# Antibody side chains at an acidic and hydrophobic site on a glutaredoxin domain

The site on this glutaredoxin domain-containing protein from Bacilli poses a mixed chemical problem. Its helices place acidic side chains beside hydrophobic ones, while its loops present aromatic, charged and backbone groups. A binder has to cover the nonpolar surface without stripping polar groups of water and leaving them unpaired.

Target sequence: MTQTNQEANIILWAKDGCHYCQEIKDFFQEKELAYQVIDVTQQDNFRDILFAKYGIRYVPVVEVAPAGSQTYQGITDLGLEHVINGLRQAEIGV

Starting antibody Fv: VH: QVQLKESGPGLVAPSQSLSITCTVSGFPLAISIINWVRQPPGKGLEWLGMILFRGRTDYNSALKSRLSISKDNSKSQVFLKMNSLHTDDTARYYCARIYNGALAYWGQGTTLTVSS VL: DIQMTQSPASLSASVGETVTITCRASGNDTGLVAWYQQKQGKSPQLLVYYASKLADGVPSRFSGSGSGTQYSLKINSLQPEDFGSYYCQHLGTDVPTFGGGTKLEIK

Folding the sequences together gives this model.
């Protein structure tokens, strides 16, 4: 059964040369999760947005909106276990 | 209970190779980042390299031609190999796990002496 | 790579005093700064991560602060068990680097 569910949305804030960012991209691709990338490489204004939202300027940051929601949860702790936990809390099976 | 434990040869002659094993438990190695750090006697901490959860590695640029880090997730082990040892490589060698952007969990370390 | 210049290299203080150790980063990238304590003959132990968050079990007399290029570890009301060495580390998305260390001696 193919379910093209538009309810959950995943955003990855990333930059070039970021090993942690690439490991998360590989994980999303392995799990066949659709996601959008916000590239902060030479975009200090995007880092200002992260700081305004979360008080941080580092990447990766993963944001997820559960199905039926326009409210994003930010996953700002570094580590794949935090990404997995955040996705599960948004009811995304991983 | 997160644990890391290093084991190595203790004493090695110059020009030989080092192999140190970090055996881990209490966390899933397959999704973890492990670092290697050494400390010569009476000196500070020196970062050697890391292996990311999907196997990508990065190394201290001054040492990278002599270093290799690998792991075996099924055995819960991470390996440090260093070639062409010098007496300057005498140090205590640690493995440590990144958690929340810092080295939150350290092994007890194992001492390597490089001497004729 | 971000280099961390740590000062002072050594410090003597009495029990009950307040001390501050500083690190200057060579560039302003991430704010991923950690502080470690190492007692003689022991492994390093994490004190502070994300520049200012205390690791579990660390006494509240320790505090970290800073942003950009300047970071500090403060120890209020120094205790005898605080004797040892302290290291900062930048843990950016690039190669991690340690500060040179501070040896804290308790009088």
């Amino acid at each position: 059964m193919t379910q093209t569910n538009q309810e959950a949305n995943i955003i990855l804030w990333a930059k070039d040369g970021c090993h942690y960012c690439q490991e998360i991209k590989d994980f999303f691709q392995e799990k066949e999760l659709a996601y959008q990338v916000i590239d902060v490489t030479q975009q200090d204004n995007f880092r200002d947005i992260l700081f305004a939202k979360y008080g941080i300027r580092y990447v990766p940051v993963v944001e997820v909106a559960p199905a039926g929601s326009q409210t994003y949860q930010g996953i700002t702790d570094l580590g794949l276990e935090h990404v997995i936990n955040g996705l599960r809390q948004a009811e995304i099976g991983v | 209970q997160v644990q890391l434990k290093e084991s190595g040869p203790g004493l090695v002659a110059p020009s030989q190779s080092l192999s140190i094993t970090c055996t881990v438990s209490g966390f899933p190695l397959a999704i973890s980042i492990i670092n290697w750090v050494r400390q010569p006697p009476g000196k500070g901490l020196e970062w050697l390299g890391m292996i990311l959860f999907r196997g990508r590695t990065d190394y201290n640029s001054a040492l990278k031609s002599r270093l290799s880090i690998s792991k075996d997730n099924s055995k819960s082990q991470v390996f440090l190999k260093m070639n062409s040892l010098h007496t300057d490589d005498t140090a205590r060698y640690y493995c440590a796990r990144i958690y929340n952007g810092a080295l939150a969990y350290w092994g007890q370390g194992t001492t390597l002496t490089v001497s004729s | 790579d971000i280099q961390m210049t740590q000062s002072p290299a050594s410090l003597s203080a009495s029990v009950g005093e307040t001390v501050t150790i500083t690190c200057r980063a060579s560039g302003n990238d991430t704010g991923l700064v950690a502080w470690y304590q190492q007692k003689q003959g022991k492994s390093p132990q994490l004190l502070v991560y994300y520049a200012s968050k205390l690791a579990d079990g660390v006494p509240s007399r320790f505090s970290g602060s800073g942003s950009g290029t300047q970071y500090s570890l403060k120890i209020n009301s120094l205790q005898p068990e605080d004797f040892g060495s302290y290291y900062c580390q930048h843990l950016g998305t690039d190669v991690p680097t340690f500060g040179g260390g501070t040896k804290l001696e308790i009088k």

Residues are numbered sequentially along each chain, not by an antibody scheme, and binder residues are marked heavy or light. All structures and all shifts in binding are computational predictions, with no measurement to confirm them.

In the starting model, heavy Ile31 and Phe53 rest against target Leu80, while light Leu32 meets target Tyr58 and Leu78. Heavy Arg54 and Arg97 form salt bridges with target Glu30 and Glu81, respectively. This design is the first lead.

## 1. Heavy F53N

Heavy F53N leaves computed binding about level and is not kept. In CDR-H2, the phenylalanine lies against target Glu23 and Leu80. Asparagine still reaches Leu80 and makes a backbone hydrogen bond to Glu23, but heavy Ile31 loses its own contact with Leu80. The polar gain may offset the lost packing.

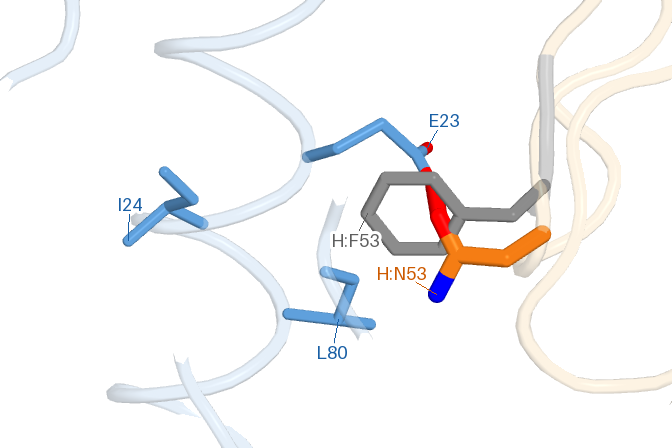
Heavy F53N, with the old side chain in gray, the new one in orange, and target Glu23, Ile24 and Leu80 in blue. In every panel, a dashed line is a polar contact in that particular model; some don't hold up in repeat predictions, and the text doesn't count them.

## 2. Heavy D58E

The predicted effect of heavy D58E is neutral, so the current lead stands. Both acids sit against target His19 from CDR-H2, and the longer glutamate adds a hydrogen bond to it. Heavy Phe53 also gains a backbone hydrogen bond to target Glu23. Such bonds compete with water, which may explain the lack of benefit.

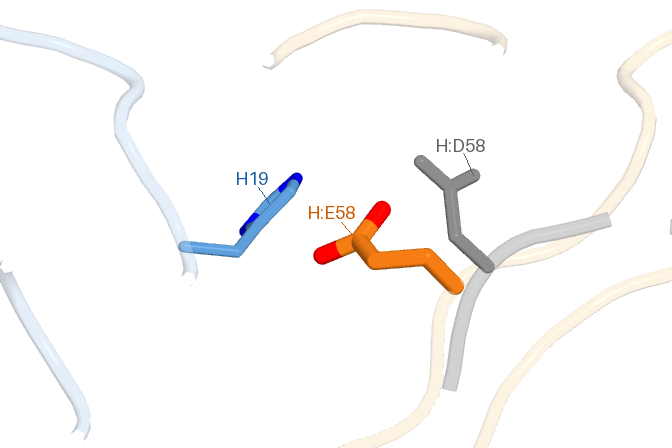
Heavy D58E beside target His19.

## 3. Heavy F53L and heavy Y99G

With heavy F53L and Y99G, computed binding goes down sharply, and both are discarded. In the current lead, heavy Phe53 contacts target Glu23 and Leu80, and heavy Tyr99 in CDR-H3 contacts target His82. The candidate cannot be placed reliably on the target, so its contacts are unknown. Removing both rings plausibly costs packing, and glycine may loosen the loop, but the effects cannot be separated.

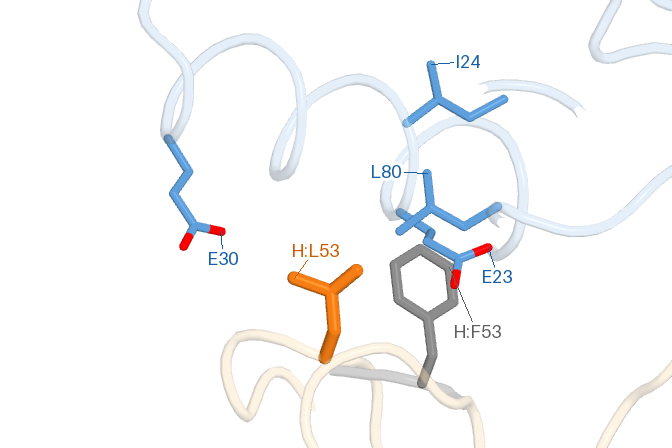
Heavy F53L with target Glu23, Ile24, Glu30 and Leu80.

## 4. Heavy M50L and light L32G

The candidate carrying heavy M50L and light L32G is far inferior by the score and is dropped. Beforehand, heavy Met50 in CDR-H2 only grazes target His19, whereas light Leu32 in CDR-L1 covers target Tyr58 and Leu78. No dependable model of the new complex emerges. Glycine would leave that hydrophobic patch less covered, although the heavy-chain change may also contribute.

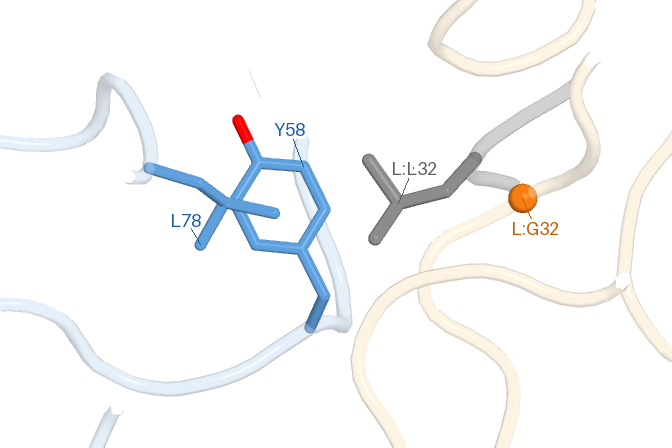
Light L32G with target Tyr58 and Leu78.

## 5. Light L91I

Light L91I is predicted to improve binding, and this candidate becomes the current lead. The CDR-L3 leucine has no persistent target contact, and isoleucine only brushes target Tyr20 and Leu78. Meanwhile, heavy Ile31 loses contact with target Leu80 and Glu81, and heavy Arg97 loses its salt bridge to Glu81. These contacts do not explain the gain; branching closer to the backbone may alter the loop's shape.

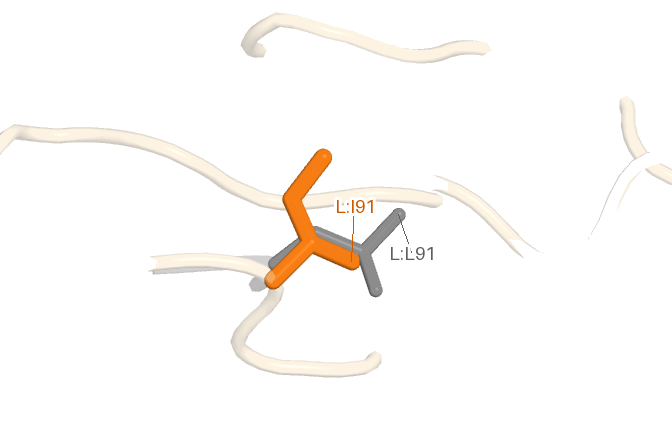
Light L91I, with no target residue near enough to be drawn.

## 6. Heavy F53Y and light T30D

Computed binding goes up with heavy F53Y and light T30D, and both are carried forward. Heavy Tyr53 preserves the packing against target Glu23 and Leu80 and adds a hydrogen bond to the Leu80 backbone. In CDR-L1, light Asp30 keeps threonine's contact with target Tyr58 and adds a salt bridge to target Arg47. Each change supplies a polar partner without giving up packing, so either or both may be responsible.

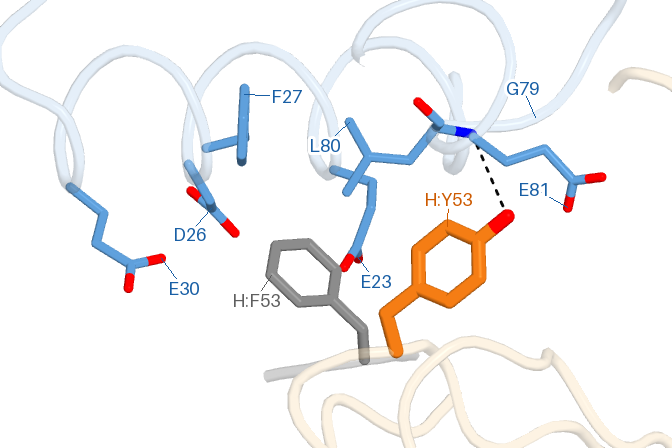
Heavy F53Y among target residues including Glu23, Phe27, Glu30 and Leu80.

## 7. Heavy Y99F and light Y50I

Together, heavy Y99F and light Y50I have a negative predicted effect and are not kept. Light Tyr50 in CDR-L2 lies against target Asp77 and Leu78, hydrogen bonding to Asp77 and the Leu78 backbone. Isoleucine contacts target Tyr58 and Leu78 but makes neither bond.

Heavy Phe99 settles against target Glu81, where tyrosine only skimmed Glu81 and His82. Heavy Ile33 and Tyr53 gain contact with target Glu23 and Phe27, respectively, but Tyr53 loses its bond to the target Leu80 backbone. The added packing apparently fails to repay the lost hydrogen bonds.

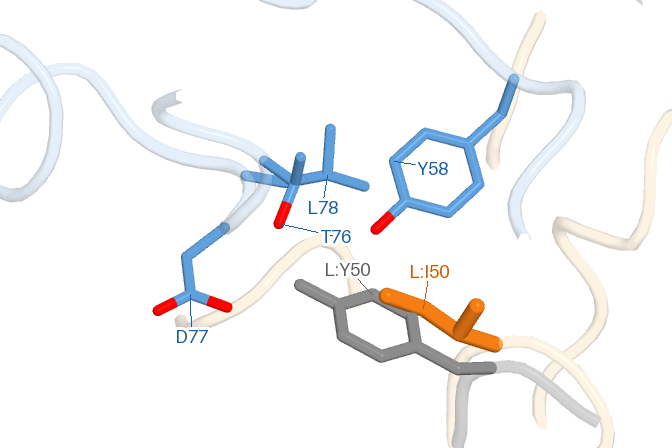
Light Y50I with target Tyr58, Thr76, Asp77 and Leu78.

## 8. Light T93Y

Light T93Y is superior by the score and joins the current lead. By this stage, the CDR-L3 threonine makes only marginal contact with target Lys15, Gly17 and His19. Tyrosine fits against target Lys15, Cys18, Tyr58 and Val59, hydrogen bonds to the Val59 backbone, and forms a backbone-to-backbone bond with His19. Elsewhere, heavy Ile31 regains target Leu80 and heavy Arg54 meets target Asp26. Closer engagement of the target's loops probably underlies the gain.

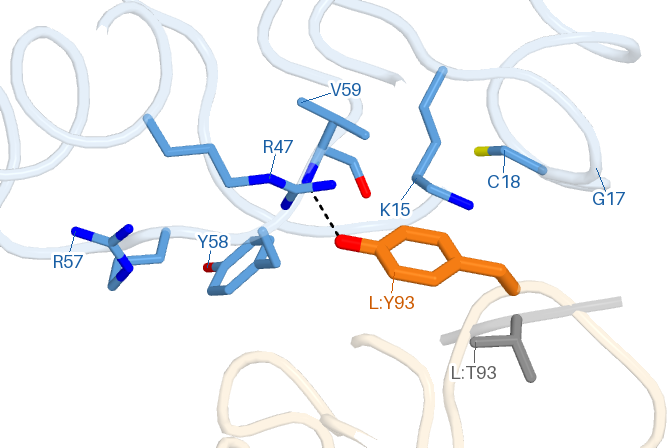
Light T93Y among target residues including Lys15, Cys18, Tyr58 and Val59.

## 9. Light L32M

Light L32M is predicted to impair binding, so leucine stays. In the current lead, this CDR-L1 leucine contacts target Tyr58, while methionine reaches both Tyr58 and Leu78. The contacts alone do not account for the decline. One possibility is that flexible methionine costs more to hold in place than compact, branched leucine.

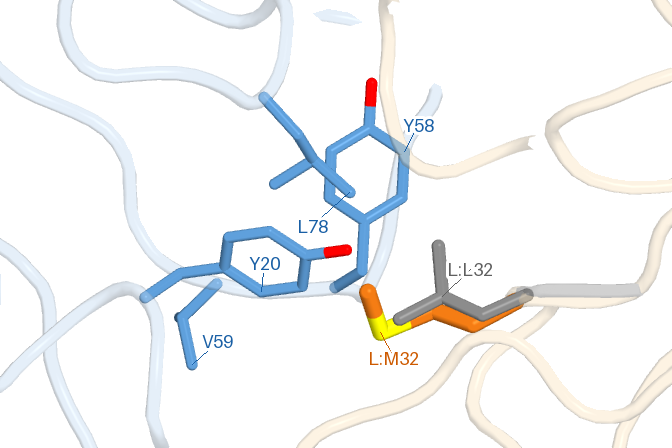
Light L32M with target Tyr20, Tyr58, Val59 and Leu78.

## 10. Heavy G55S and light A55E

The predicted effect of heavy G55S with light A55E is positive, and both are retained. Neither position, in CDR-H2 and CDR-L2 respectively, holds a lasting target contact before or after. However, heavy Tyr53 gains packing against target Asp26 and Phe27 and a hydrogen bond to Glu30. Heavy Leu52 and Arg54 lose contact with target Glu23 and Asp26, respectively, and heavy Arg56 loses a salt bridge to Glu23. This suggests an indirect effect through a repositioned CDR-H2, although neither change is tested alone.

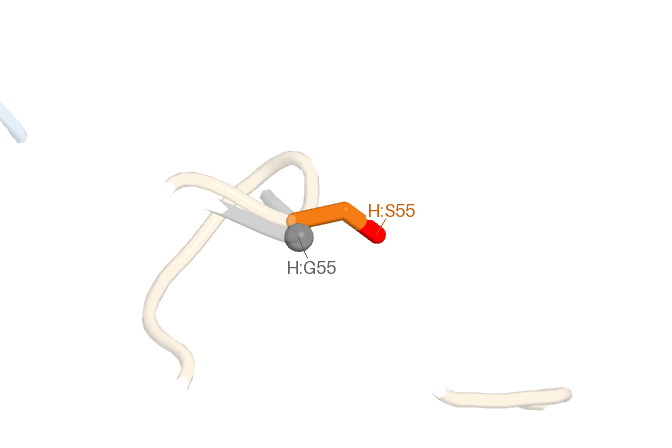
Heavy G55S, with no target residue within drawing range.

## 11. Heavy N100R

Heavy N100R is about equal to the current lead by the score and is not adopted. The CDR-H3 asparagine rests on target Asp77 and hydrogen bonds to His82. Arginine keeps the packing but trades that bond for a salt bridge to Asp77. Heavy Ile33, Leu52 and Tyr53 also gain contacts with target Glu23. The cost of desolvating and ordering arginine may cancel these gains.

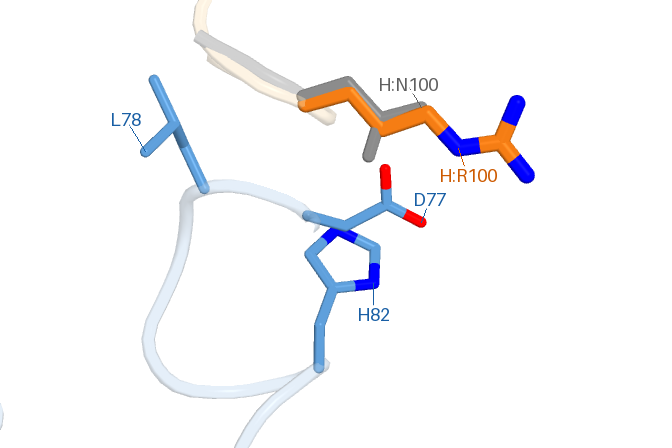
Heavy N100R with target Asp77, Leu78 and His82.

## 12. Heavy L52R and light Y93N

Computed binding is essentially unchanged by heavy L52R with light Y93N, and neither is kept. Heavy Arg52 in CDR-H2 contacts target His19, as leucine does. Light Asn93 gives up packing against target Lys15, Tyr58 and Val59, but retains Cys18 and the bonds to the His19 and Val59 backbones. It also meets target Tyr20 and bonds to its backbone. Backbone recognition may therefore matter more here than ring size, unless the heavy-chain change masks a loss.

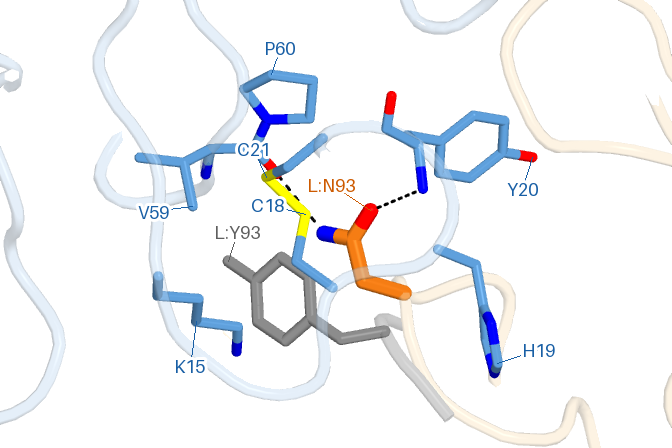
Light Y93N among target residues including Cys18, His19, Tyr20 and Val59.

## 13. Light V95S

Light V95S has no appreciable predicted effect, and valine remains. Neither side chain consistently reaches the target from this CDR-L3 position, which probably explains why a small polar residue can replace a nonpolar one.

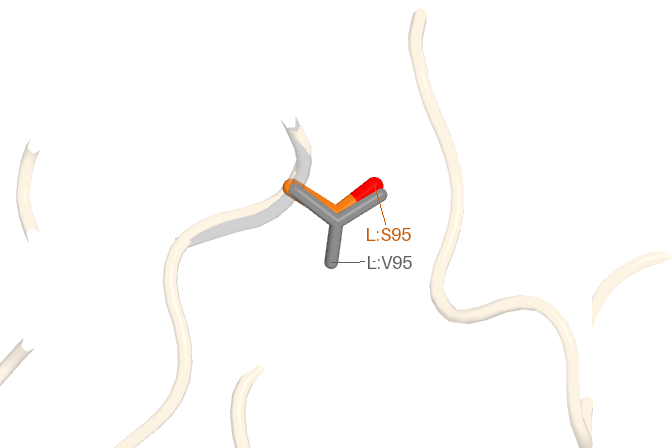
Light V95S, with no target residue close enough to show.

## 14. Heavy R54K

With heavy R54K, computed binding holds steady and the current lead is unchanged. The CDR-H2 arginine now has only a glancing contact with target Glu30, whereas lysine forms a salt bridge to it. Ion pairs accessible to water often contribute little net energy, which may be the case here.

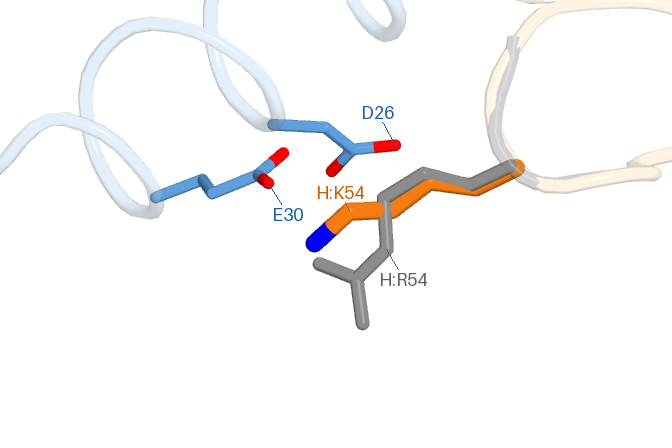
Heavy R54K with target Asp26 and Glu30.

## 15. Heavy I31N and heavy Y53H

Heavy I31N with heavy Y53H is inferior by the score and is set aside. Heavy Ile31 in CDR-H1 covers target Leu80, Glu81 and Ile84, while asparagine makes no stable contact. Heavy His53 keeps target Glu23 and Leu80 and hydrogen bonds to Glu23, but lacks tyrosine's reach to Asp26, Phe27 and Glu30. Heavy Leu52 regains target Glu23, and heavy Arg97 loses the salt bridge to target Glu81 that the current lead had recovered. Reduced coverage of the helices is a likely cause, with each change's share unresolved.

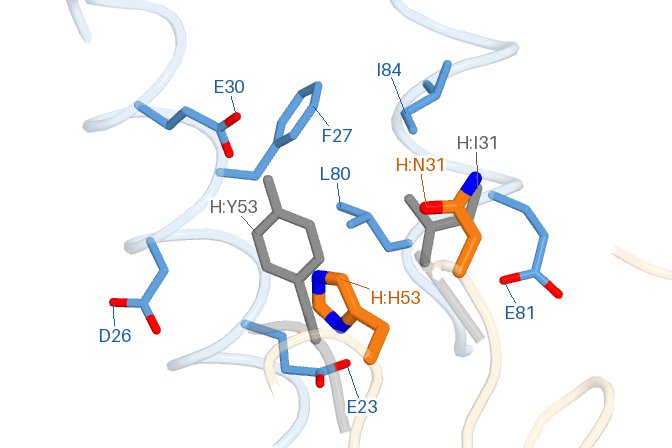
Heavy Y53H and I31N with target residues including Glu23, Phe27, Glu30, Leu80 and Ile84.

## The final design and what the target favors

Candidate 10 is the best overall and is far superior to the start by the score, with a confidently modelled interface. It carries heavy F53Y and G55S and light T30D, A55E, L91I and T93Y.

Final sequences: VH: QVQLKESGPGLVAPSQSLSITCTVSGFPLAISIINWVRQPPGKGLEWLGMILYRSRTDYNSALKSRLSISKDNSKSQVFLKMNSLHTDDTARYYCARIYNGALAYWGQGTTLTVSS VL: DIQMTQSPASLSASVGETVTITCRASGNDDGLVAWYQQKQGKSPQLLVYYASKLEDGVPSRFSGSGSGTQYSLKINSLQPEDFGSYYCQHIGYDVPTFGGGTKLEIK

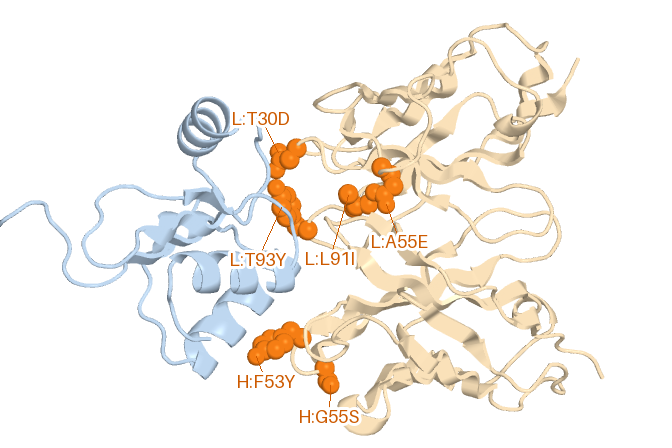
The whole final complex, with the target in pale blue, the binder in pale orange and side chains that differ from the start as orange spheres.

The predictions favor side chains that combine packing with a polar bond. On the helices, heavy Tyr53 spans target Glu23, Asp26, Phe27 and Leu80 while bonding to Glu30, and hydrophobic heavy Ile31 covers target Leu80 and Ile84. On the loops, light Tyr50 bonds to target Asp77 and the Leu78 backbone, and leucine is preferred at light 32, against target Tyr58. Light 93 favors a residue that engages the backbone of target His19 and Val59: tyrosine, or possibly asparagine.

Complementary charges surround these contacts, with light Asp30 facing target Arg47, and heavy Arg56 and Arg97 facing target Asp26 and Glu81. Positions with little direct contact also matter, as light Ile91 and the pair of heavy Ser55 and light Glu55 show.

The predictions disfavor methionine at light 32 and, on the evidence of paired changes, glycine in place of packing residues, a polar residue at heavy 31, and loss of hydrogen bonding at light 50. New polar bonds at heavy 54, 58 or 100 bring no clear computed gain, so the favored binder keeps its hydrophobic coverage intact and adds polar groups where they also pack well.